Scientist: An arginine in a target loop, met by both antibody chains, stands out at this site. The target is a stress-response A/B barrel domain-containing protein from Fonsecaea, possibly just one domain of it.

Its sequence is: MATQRMTFFKVFDPEAHNDDLIEKYNILRETNKKDGKPYIRSIIAKPTIANRLDNGYNFVAITTFDSLEDLEFYDKECPAHKKLKEFSNQVTERPPQSVWIYL

The starting Fv, numbered sequentially along each chain, is: VH: QVQLQESGGGLVNLGGSMTLSCVASGFTFKEYIMSWVRQTPEKTLELVAAINAFGTHSYYPDTLKGRVTISRDNAKKTLYLQMSSLNFEDTALYYCARIDNADFVIDYWGQGTTVTVSS VL: DIELTQSPPSLPVSLGDQVSISCRSSQSLIDHEGDNQLHWYLQKPGQSPKLVIYKASNRASGVPDRFSGSGSGTDFTLKISRVAAEDLGLYFCSQSLTKAITFGSGTKLEIK

Structure prediction before any mutation:
Amino acid sequence: MATQRMTFFKVFDPEAHNDDLIEKYNILRETNKKDGKPYIRSIIAKPTIANRLDNGYNFVAITTFDSLEDLEFYDKECPAHKKLKEFSNQVTERPPQSVWIYL
Amino acid sequence: QVQLQESGGGLVNLGGSMTLSCVASGFTFKEYIMSWVRQTPEKTLELVAAINAFGTHSYYPDTLKGRVTISRDNAKKTLYLQMSSLNFEDTALYYCARIDNADFVIDYWGQGTTVTVSS
Amino acid sequence: DIELTQSPPSLPVSLGDQVSISCRSSQSLIDHEGDNQLHWYLQKPGQSPKLVIYKASNRASGVPDRFSGSGSGTDFTLKISRVAAEDLGLYFCSQSLTKAITFGSGTKLEIK
Repeated sequence: MATQRMTFFKVFDPEAHNDDLIEKYNILRETNKKDGKPYIRSIIAKPTIANRLDNGYNFVAITTFDSLEDLEFYDKECPAHKKLKEFSNQVTERPPQSVWIYL
Repeated sequence: QVQLQESGGGLVNLGGSMTLSCVASGFTFKEYIMSWVRQTPEKTLELVAAINAFGTHSYYPDTLKGRVTISRDNAKKTLYLQMSSLNFEDTALYYCARIDNADFVIDYWGQGTTVTVSS
Repeated sequence: DIELTQSPPSLPVSLGDQVSISCRSSQSLIDHEGDNQLHWYLQKPGQSPKLVIYKASNRASGVPDRFSGSGSGTDFTLKISRVAAEDLGLYFCSQSLTKAITFGSGTKLEIK
């Protein structure tokens, strides 16, 4: 059963860092592998529209997987995701918020 | 091999100012989050400041905001801490410390430089 | 800030003993990926702190398997199964759930 992982970030100085964070998600799209094969179905990584209810969250990443097992691999083991975290941990508040759904 | 060498400590008068330096080697300095952590005479550890690899965002505890500044020169592989309005509570051994970006954990500490605030 | 309460403050031992050190957090340290952001450091006499355990249960590089970490949420334990002379010193827990990194007050492991 397909799954989605939605992560919400508070990006510091988004005018300075949003384009770089989007580019890191582009690299993730091109380099993700599980057992030698790409496994992430789709990635959306975008600034949010600011509003009075957003509580400072200004960026969202939505990753779609074919299974819960693939989502759990992304969360705990994926080297390409680790590379992204090396960057995102420098430009965002800690911790981000994350929710998962079945599709 | 990761090495962090602090300098600039010493005796300073109450209300004074000083700048600490930390020279890094054995890793790609410009890619790492860096921090200053101090150890009081009672052996308590306290984060003093942290700075991202790009120098674009810094963290300070509320109790230190306004009188400490962390900065870095990536070309010189050097981390700095400026402190002003020093008081007796600032007497401590000051460590330069590296943060692993992916795990967000301090993974290497320098040797420390001692700051002693006297009247 | 997140407070870490460490116990005991001093732990006299004989070499070869099994010992446990406790760290309790004022709030849960589980992050958005389900990792516990609790770490353990050893400061040997005259030395700087060194990482022993990160994310509650992972041994840092070069750390012997007699060290183990456990716990989740607010309660954490560092265990040493057979204390060696090189294990003596001050142990600190630390949390990095937020950028406001904090430390426990320390546990001194020393010979009886």

Colleague: The structures and binding effects are plausible, but all are computed rather than measured. Initially, VH lies against target Q90 and neighboring helical residues, while VL reaches R5, K76 and P96. The loop arginine is R94.

Scientist: Would VH N52D with VL L97I be a gain or a loss for binding?

Colleague: A large predicted loss. VH N52, in CDR-H2, rests against target Q90 and hydrogen-bonds to its backbone, while VL L97, in CDR-L3, only grazes R94 and P95. The candidate has no reliable docked structure to explain the result. Aspartate lacks asparagine's hydrogen-bond donor, which may matter, but neither substitution is isolated.

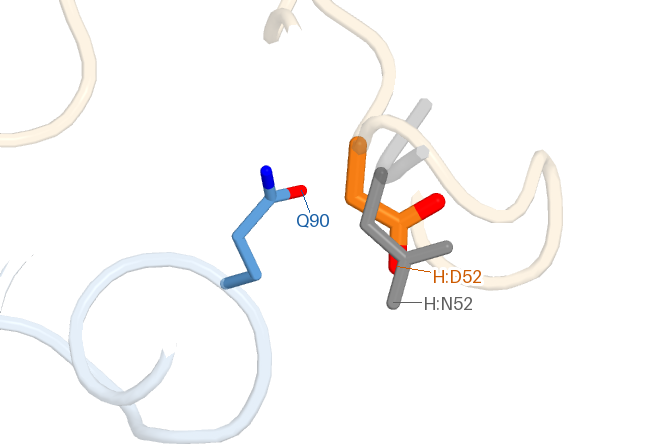
VH N52D beside target Q90, with the old side chain gray, the new one orange and target residues blue. Here and below, any dashes link polar atoms that lie close in one sampled model; the discussion ignores those that don't recur across predictions.

Scientist: Is the binder improved by VL H32V and G34R, in CDR-L1?

Colleague: It appears so in the predictions. Valine keeps histidine's contacts with target P96 and S98. Glycine hardly reaches K76, whereas arginine makes a backbone hydrogen bond to it and lies against W100, whose flat ring suits a long cationic side chain. VL E33 also gains contact with H81. Both substitutions enter the parent sequence, the design that later candidates build on and are compared with.

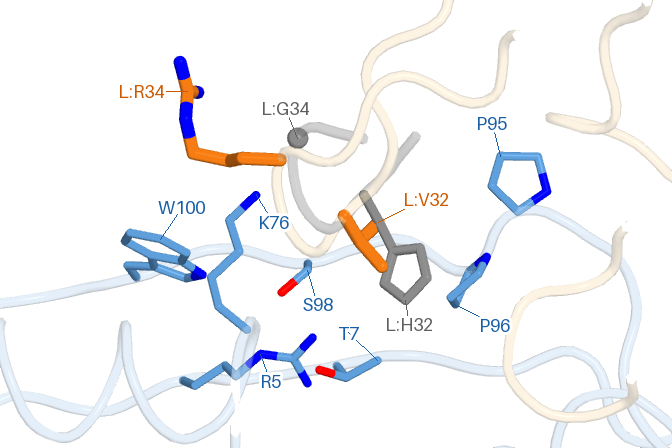
VL H32V and G34R near target K76, P96, S98 and W100.

Scientist: Do VH H57E and VL S96Y give better affinity than the parent sequence?

Colleague: No, far poorer predicted affinity. In the parent, VH H57 leans on target F12, and VL S96 makes a backbone hydrogen bond to R94. No dependable pose emerges afterward. A charge beside phenylalanine or a bulky ring replacing serine could each be responsible.

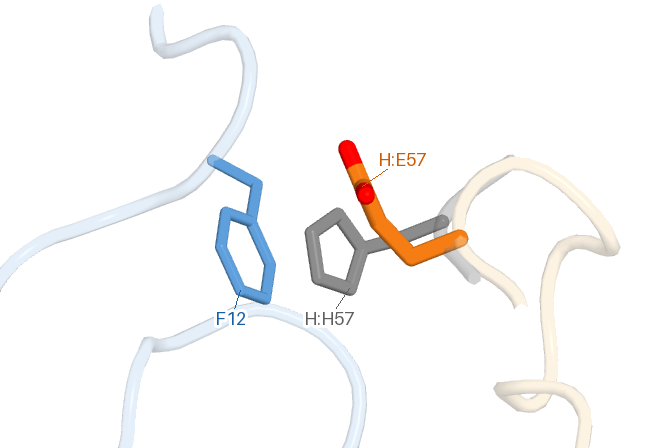
VH H57E beside target F12.

Scientist: Is binding better after VH N52Y, or not?

Colleague: It's predicted to be far worse. Tyrosine touches target F12 and Q90 but gives up asparagine's hydrogen bond to the Q90 backbone. Farther away, VL E33 loses its backbone bond to K76. Considering the aspartate candidate too, I infer that this position needs a compact hydrogen-bond donor.

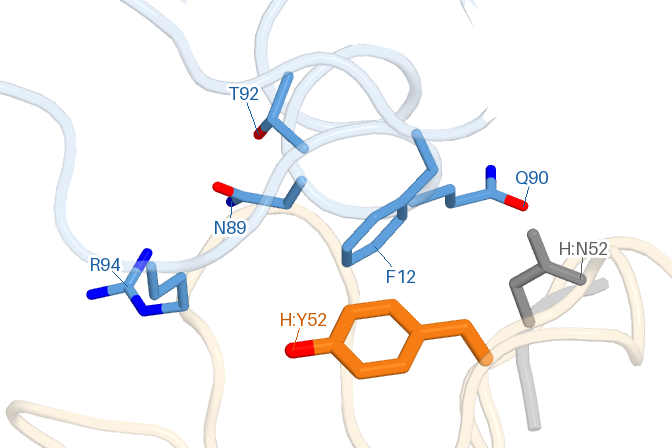
VH N52Y near target F12, N89 and Q90.

Scientist: If the binder carried VL Q37D and L97Y, would binding get stronger?

Colleague: Yes, it is expected to strengthen. Glutamine, in CDR-L1, only brushes target R94, while aspartate forms a salt bridge with it. Position 97 trades the backbone bond that leucine makes to R94 in this parent for tyrosine packing against P95, a common ring-on-proline arrangement. VL V32 gains a backbone bond to R5. Both substitutions are kept, though their shares are unresolved.

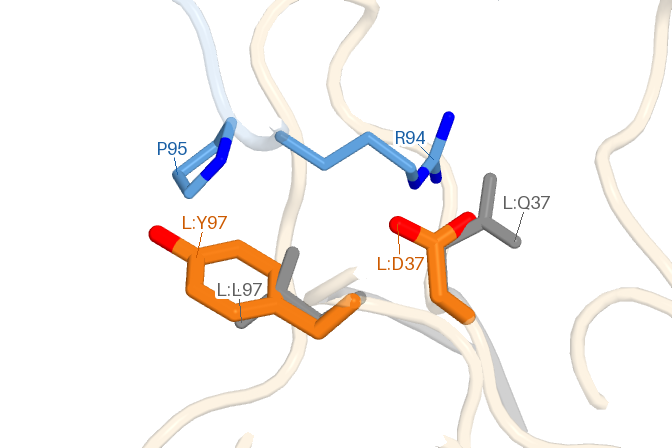
VL Q37D and L97Y beside target R94 and P95.

Scientist: Would VH E31D, in CDR-H1, be a gain or a loss?

Colleague: Neither one, as modelled. Both acids sit at the fringe of target Q90, so shortening the side chain changes little. The parent sequence stands.

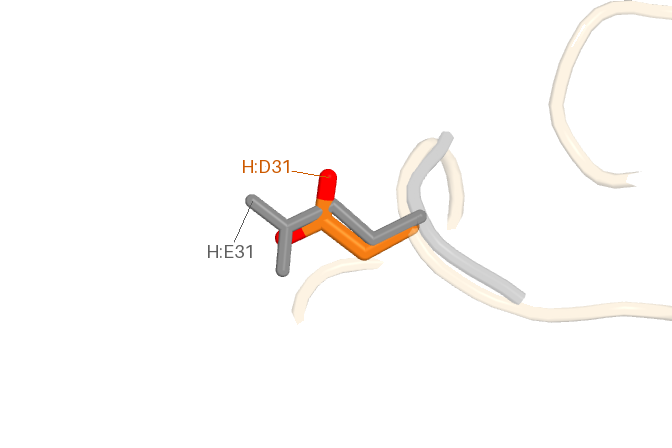
VH E31D, with no target residue close enough to be drawn.

Scientist: Is the binder improved by VH E31S with VL R34S?

Colleague: It appears not; computed binding worsens. VH 31 stays peripheral to target Q90. Serine at VL 34 keeps the backbone bond to K76 but loses arginine's contact with W100 and its salt bridge, which in this parent is with E72. That makes VL R34S the likelier cause.

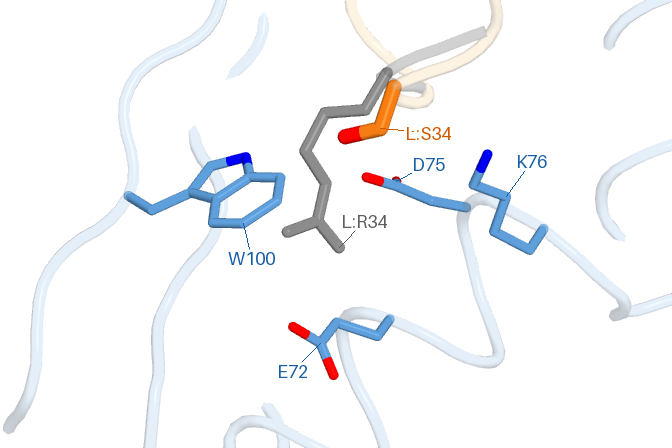
VL R34S near target E72, D75, K76 and W100.

Scientist: Does VH H57Y give better affinity than the parent?

Colleague: No, about equal predicted affinity. One ring replaces another against target F12, with no new partner, so histidine stays.

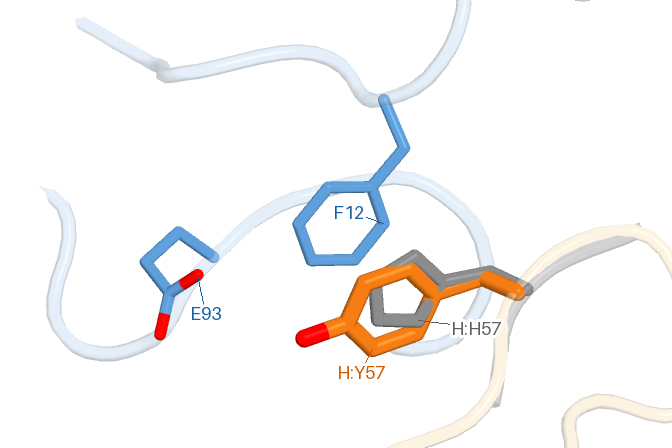
VH H57Y near target F12 and E93.

Scientist: Is binding better after VH F54Y and VL V32D, or not?

Colleague: Not better; essentially unchanged in the prediction. Tyrosine, in CDR-H2, covers target F87 and Q90 as phenylalanine does. Aspartate gains a salt bridge to R5 and a backbone bond to S98, but gives up valine's packing against Q97 and S98. Meanwhile VL E33 switches its salt bridge from R5 to K85. The gains and losses may cancel, and neither substitution is kept.

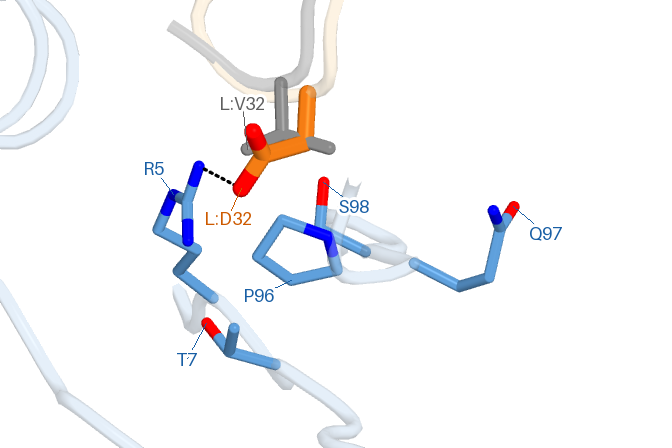
VL V32D near target R5, P96, Q97 and S98.

Scientist: With VH E31D and VL Y97F, would binding get stronger?

Colleague: No, it is expected to stay about the same. VH 31 still scarcely meets target Q90, and phenylalanine sits on P95 as tyrosine does. The parent is retained.

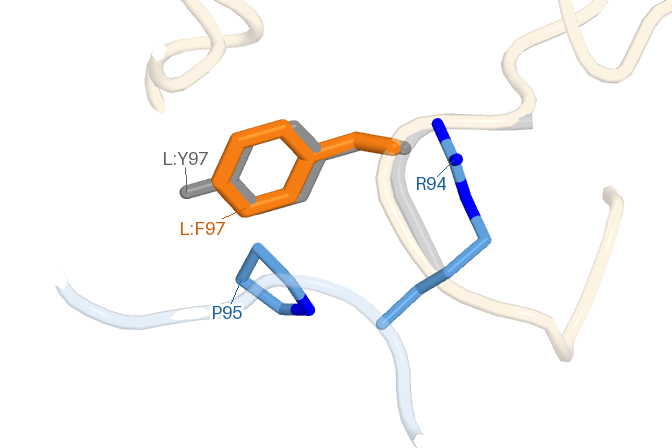
VL Y97F beside target R94 and P95.

Scientist: Would VH H57I be a gain or a loss?

Colleague: Neither, by the prediction. Isoleucine keeps the contact with target F12 and adds H17 and V91, while VH T56 stops packing against H17. Histidine remains, but a ring seems unnecessary here.

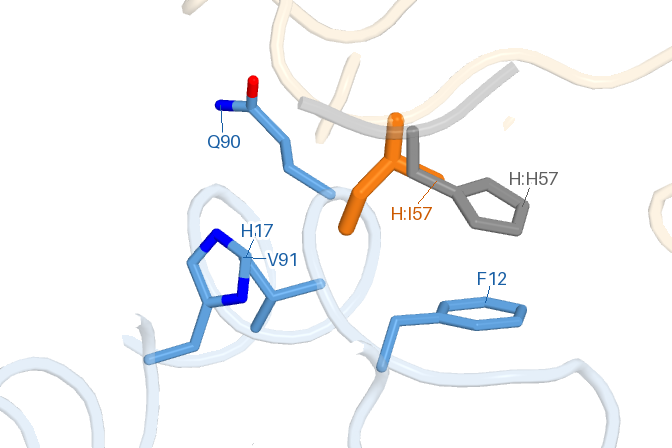
VH H57I among target F12, H17, Q90 and V91.

Scientist: Is the binder improved by VL Y97F alone?

Colleague: It appears not; computed binding hardly changes. Either ring lies against target P95, suggesting that the hydroxyl contributes little. Tyrosine stays.

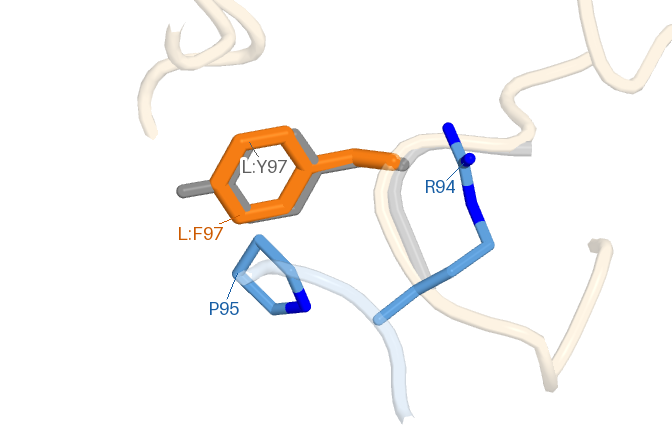
VL Y97F, made alone, near target R94 and P95.

Scientist: Does VL T98E, in CDR-L3, give better affinity?

Colleague: No, about equal modelled affinity, so it is left out. Like threonine, glutamate only skims target R94 and P95, and it forms no salt bridge, although VL R34 gains packing against D75. Merely placing an acid near R94 seems insufficient.

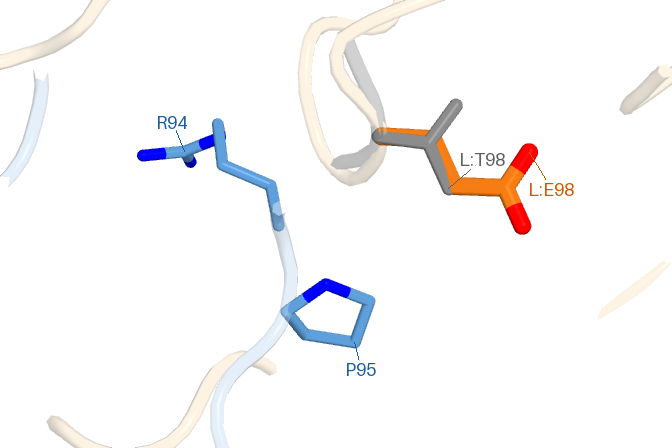
VL T98E near target R94 and P95.

Scientist: Is binding better after VL K99N, or not?

Colleague: Better, yes, as predicted. In this parent, the CDR-L3 lysine makes only glancing contact with target F12, E93 and R94. Asparagine settles against R94 and hydrogen-bonds to its backbone, although VH T56 loses packing against H17. The new bond probably helps, as may removing a positive charge near arginine. N99 joins the parent sequence.

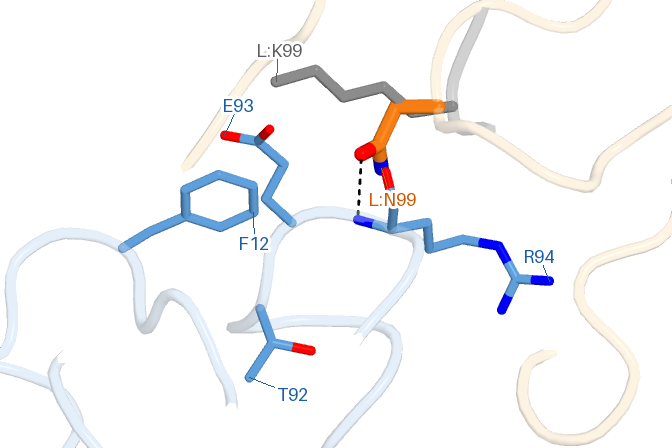
VL K99N near target F12, T92, E93 and R94.

Scientist: If the binder carried VL S96W and T98Q, would binding get stronger?

Colleague: No, it is predicted to weaken greatly. Glutamine moves into contact with target P95, but tryptophan loses serine's backbone bond to R94 and hardly touches it. VL V32 also loses its bond to R5. Since position 98 tolerates glutamate, and both candidates with a large ring at 96 fare badly, I suspect that bulk there displaces the loop.

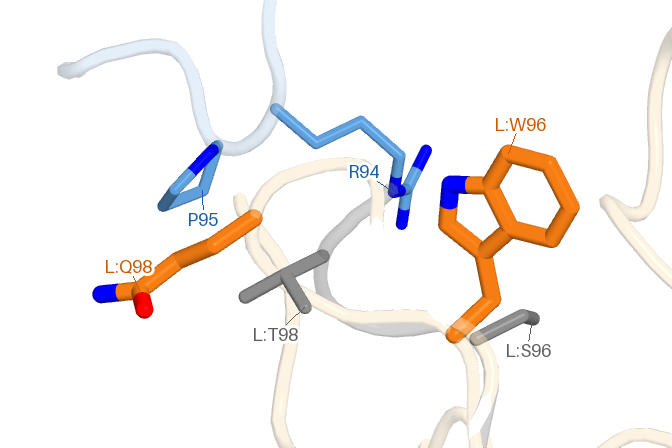
VL S96W and T98Q near target R94 and P95.

Scientist: Would VH F104L with VL R34V be a gain or a loss?

Colleague: A predicted loss. Leucine, in CDR-H3, preserves phenylalanine's contacts with target N89 and R94. Valine keeps the backbone bond to K76 but loses arginine's packing against K76 and W100 and its salt bridge, now with D75. This echoes the serine candidate and points to arginine's reach and charge, though VH F104L may contribute.

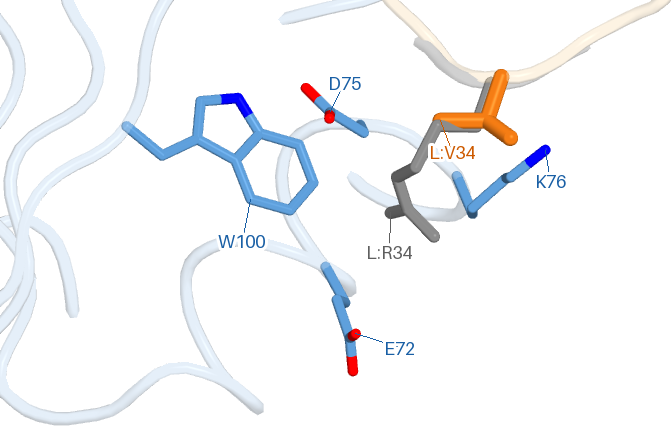
VL R34V near target E72, D75, K76 and W100.

Scientist: Is the binder improved by VH A53V and H57Y?

Colleague: It appears not; modelled binding worsens. Valine, in CDR-H2, keeps alanine's backbone bond to target Q90 and adds packing there, while tyrosine takes histidine's place on F12. VH F54 and T56 gain contacts too, so the contacts don't explain the decline. VH H57Y alone is neutral in an earlier parent, which casts suspicion on the branched valine.

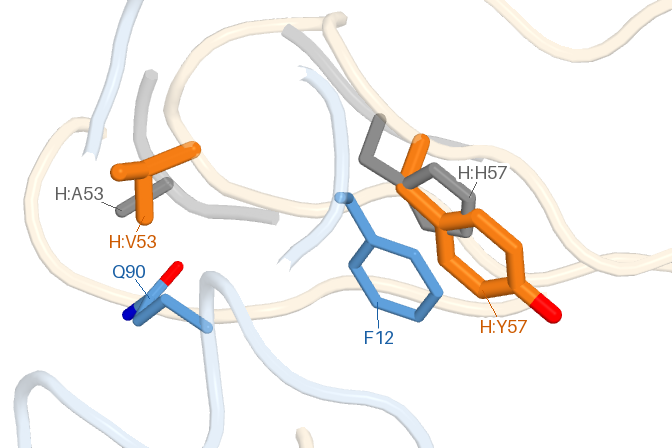
VH A53V and H57Y near target F12 and Q90.

Scientist: Do VL V32H and N99E give better affinity than the parent?

Colleague: No, poorer predicted affinity. Histidine still touches target P96 and S98 but lacks valine's contact with Q97 and its backbone bond to R5. Glutamate loses asparagine's bond to the R94 backbone, to which it cannot donate, and only brushes F12 and R94. Either substitution could account for the drop.

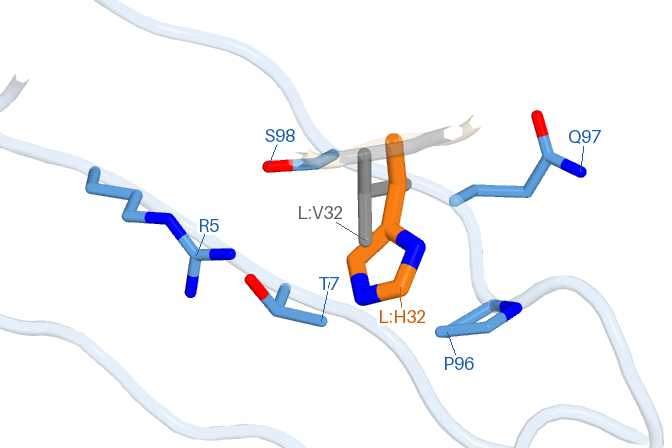
VL V32H near target R5, P96, Q97 and S98.

Scientist: Which design comes out best overall?

Colleague: The one carrying VL H32V, G34R, Q37D, L97Y and K99N, with VH unchanged. Its interface is confidently modelled, and its predicted binding is far better than at the start.

Its sequence is: VH: QVQLQESGGGLVNLGGSMTLSCVASGFTFKEYIMSWVRQTPEKTLELVAAINAFGTHSYYPDTLKGRVTISRDNAKKTLYLQMSSLNFEDTALYYCARIDNADFVIDYWGQGTTVTVSS VL: DIELTQSPPSLPVSLGDQVSISCRSSQSLIDVERDNDLHWYLQKPGQSPKLVIYKASNRASGVPDRFSGSGSGTDFTLKISRVAAEDLGLYFCSQSYTNAITFGSGTKLEIK

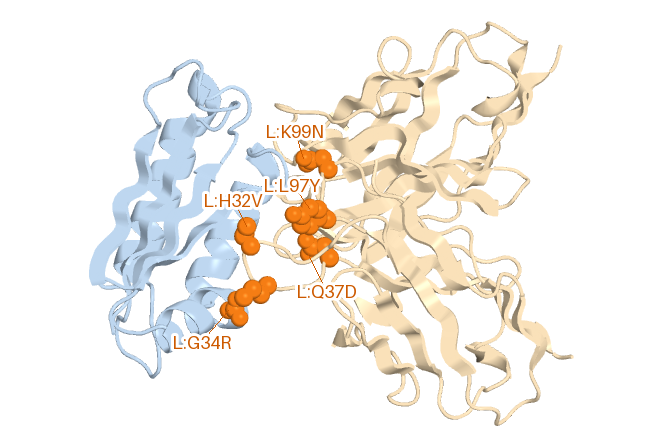
The final complex, with the target pale blue, the binder pale orange and side chains that differ from the start as orange spheres.

Scientist: So what does this target want from a binder?

Colleague: The predictions favor surrounding target R94 with an acid at VL 37, a small residue at VL 96 and a neutral amide at VL 99, with an aromatic ring at VL 97 against P95. They favor arginine at VL 34, reaching W100 and the acidic E72 or D75. Valine or aspartate fits VL 32, while acidic VL E33 and D35 pair with target R5 and K76.

On VH, they favor keeping N52 and a small residue at 53 against target Q90, a ring at 54 against F87, and the backbone bonds from N101 and A102 to N89, though those last positions are untested. VH 57 accepts histidine, tyrosine or isoleucine beside F12, and the peripheral VH 31 and VL 98 show no benefit from the changes tried.

The predictions argue against replacing VH N52, putting large rings at VL 96 or shortening VL R34. Added charge or contact is no guarantee of better predicted binding, especially when it costs a hydrogen bond to the target's backbone.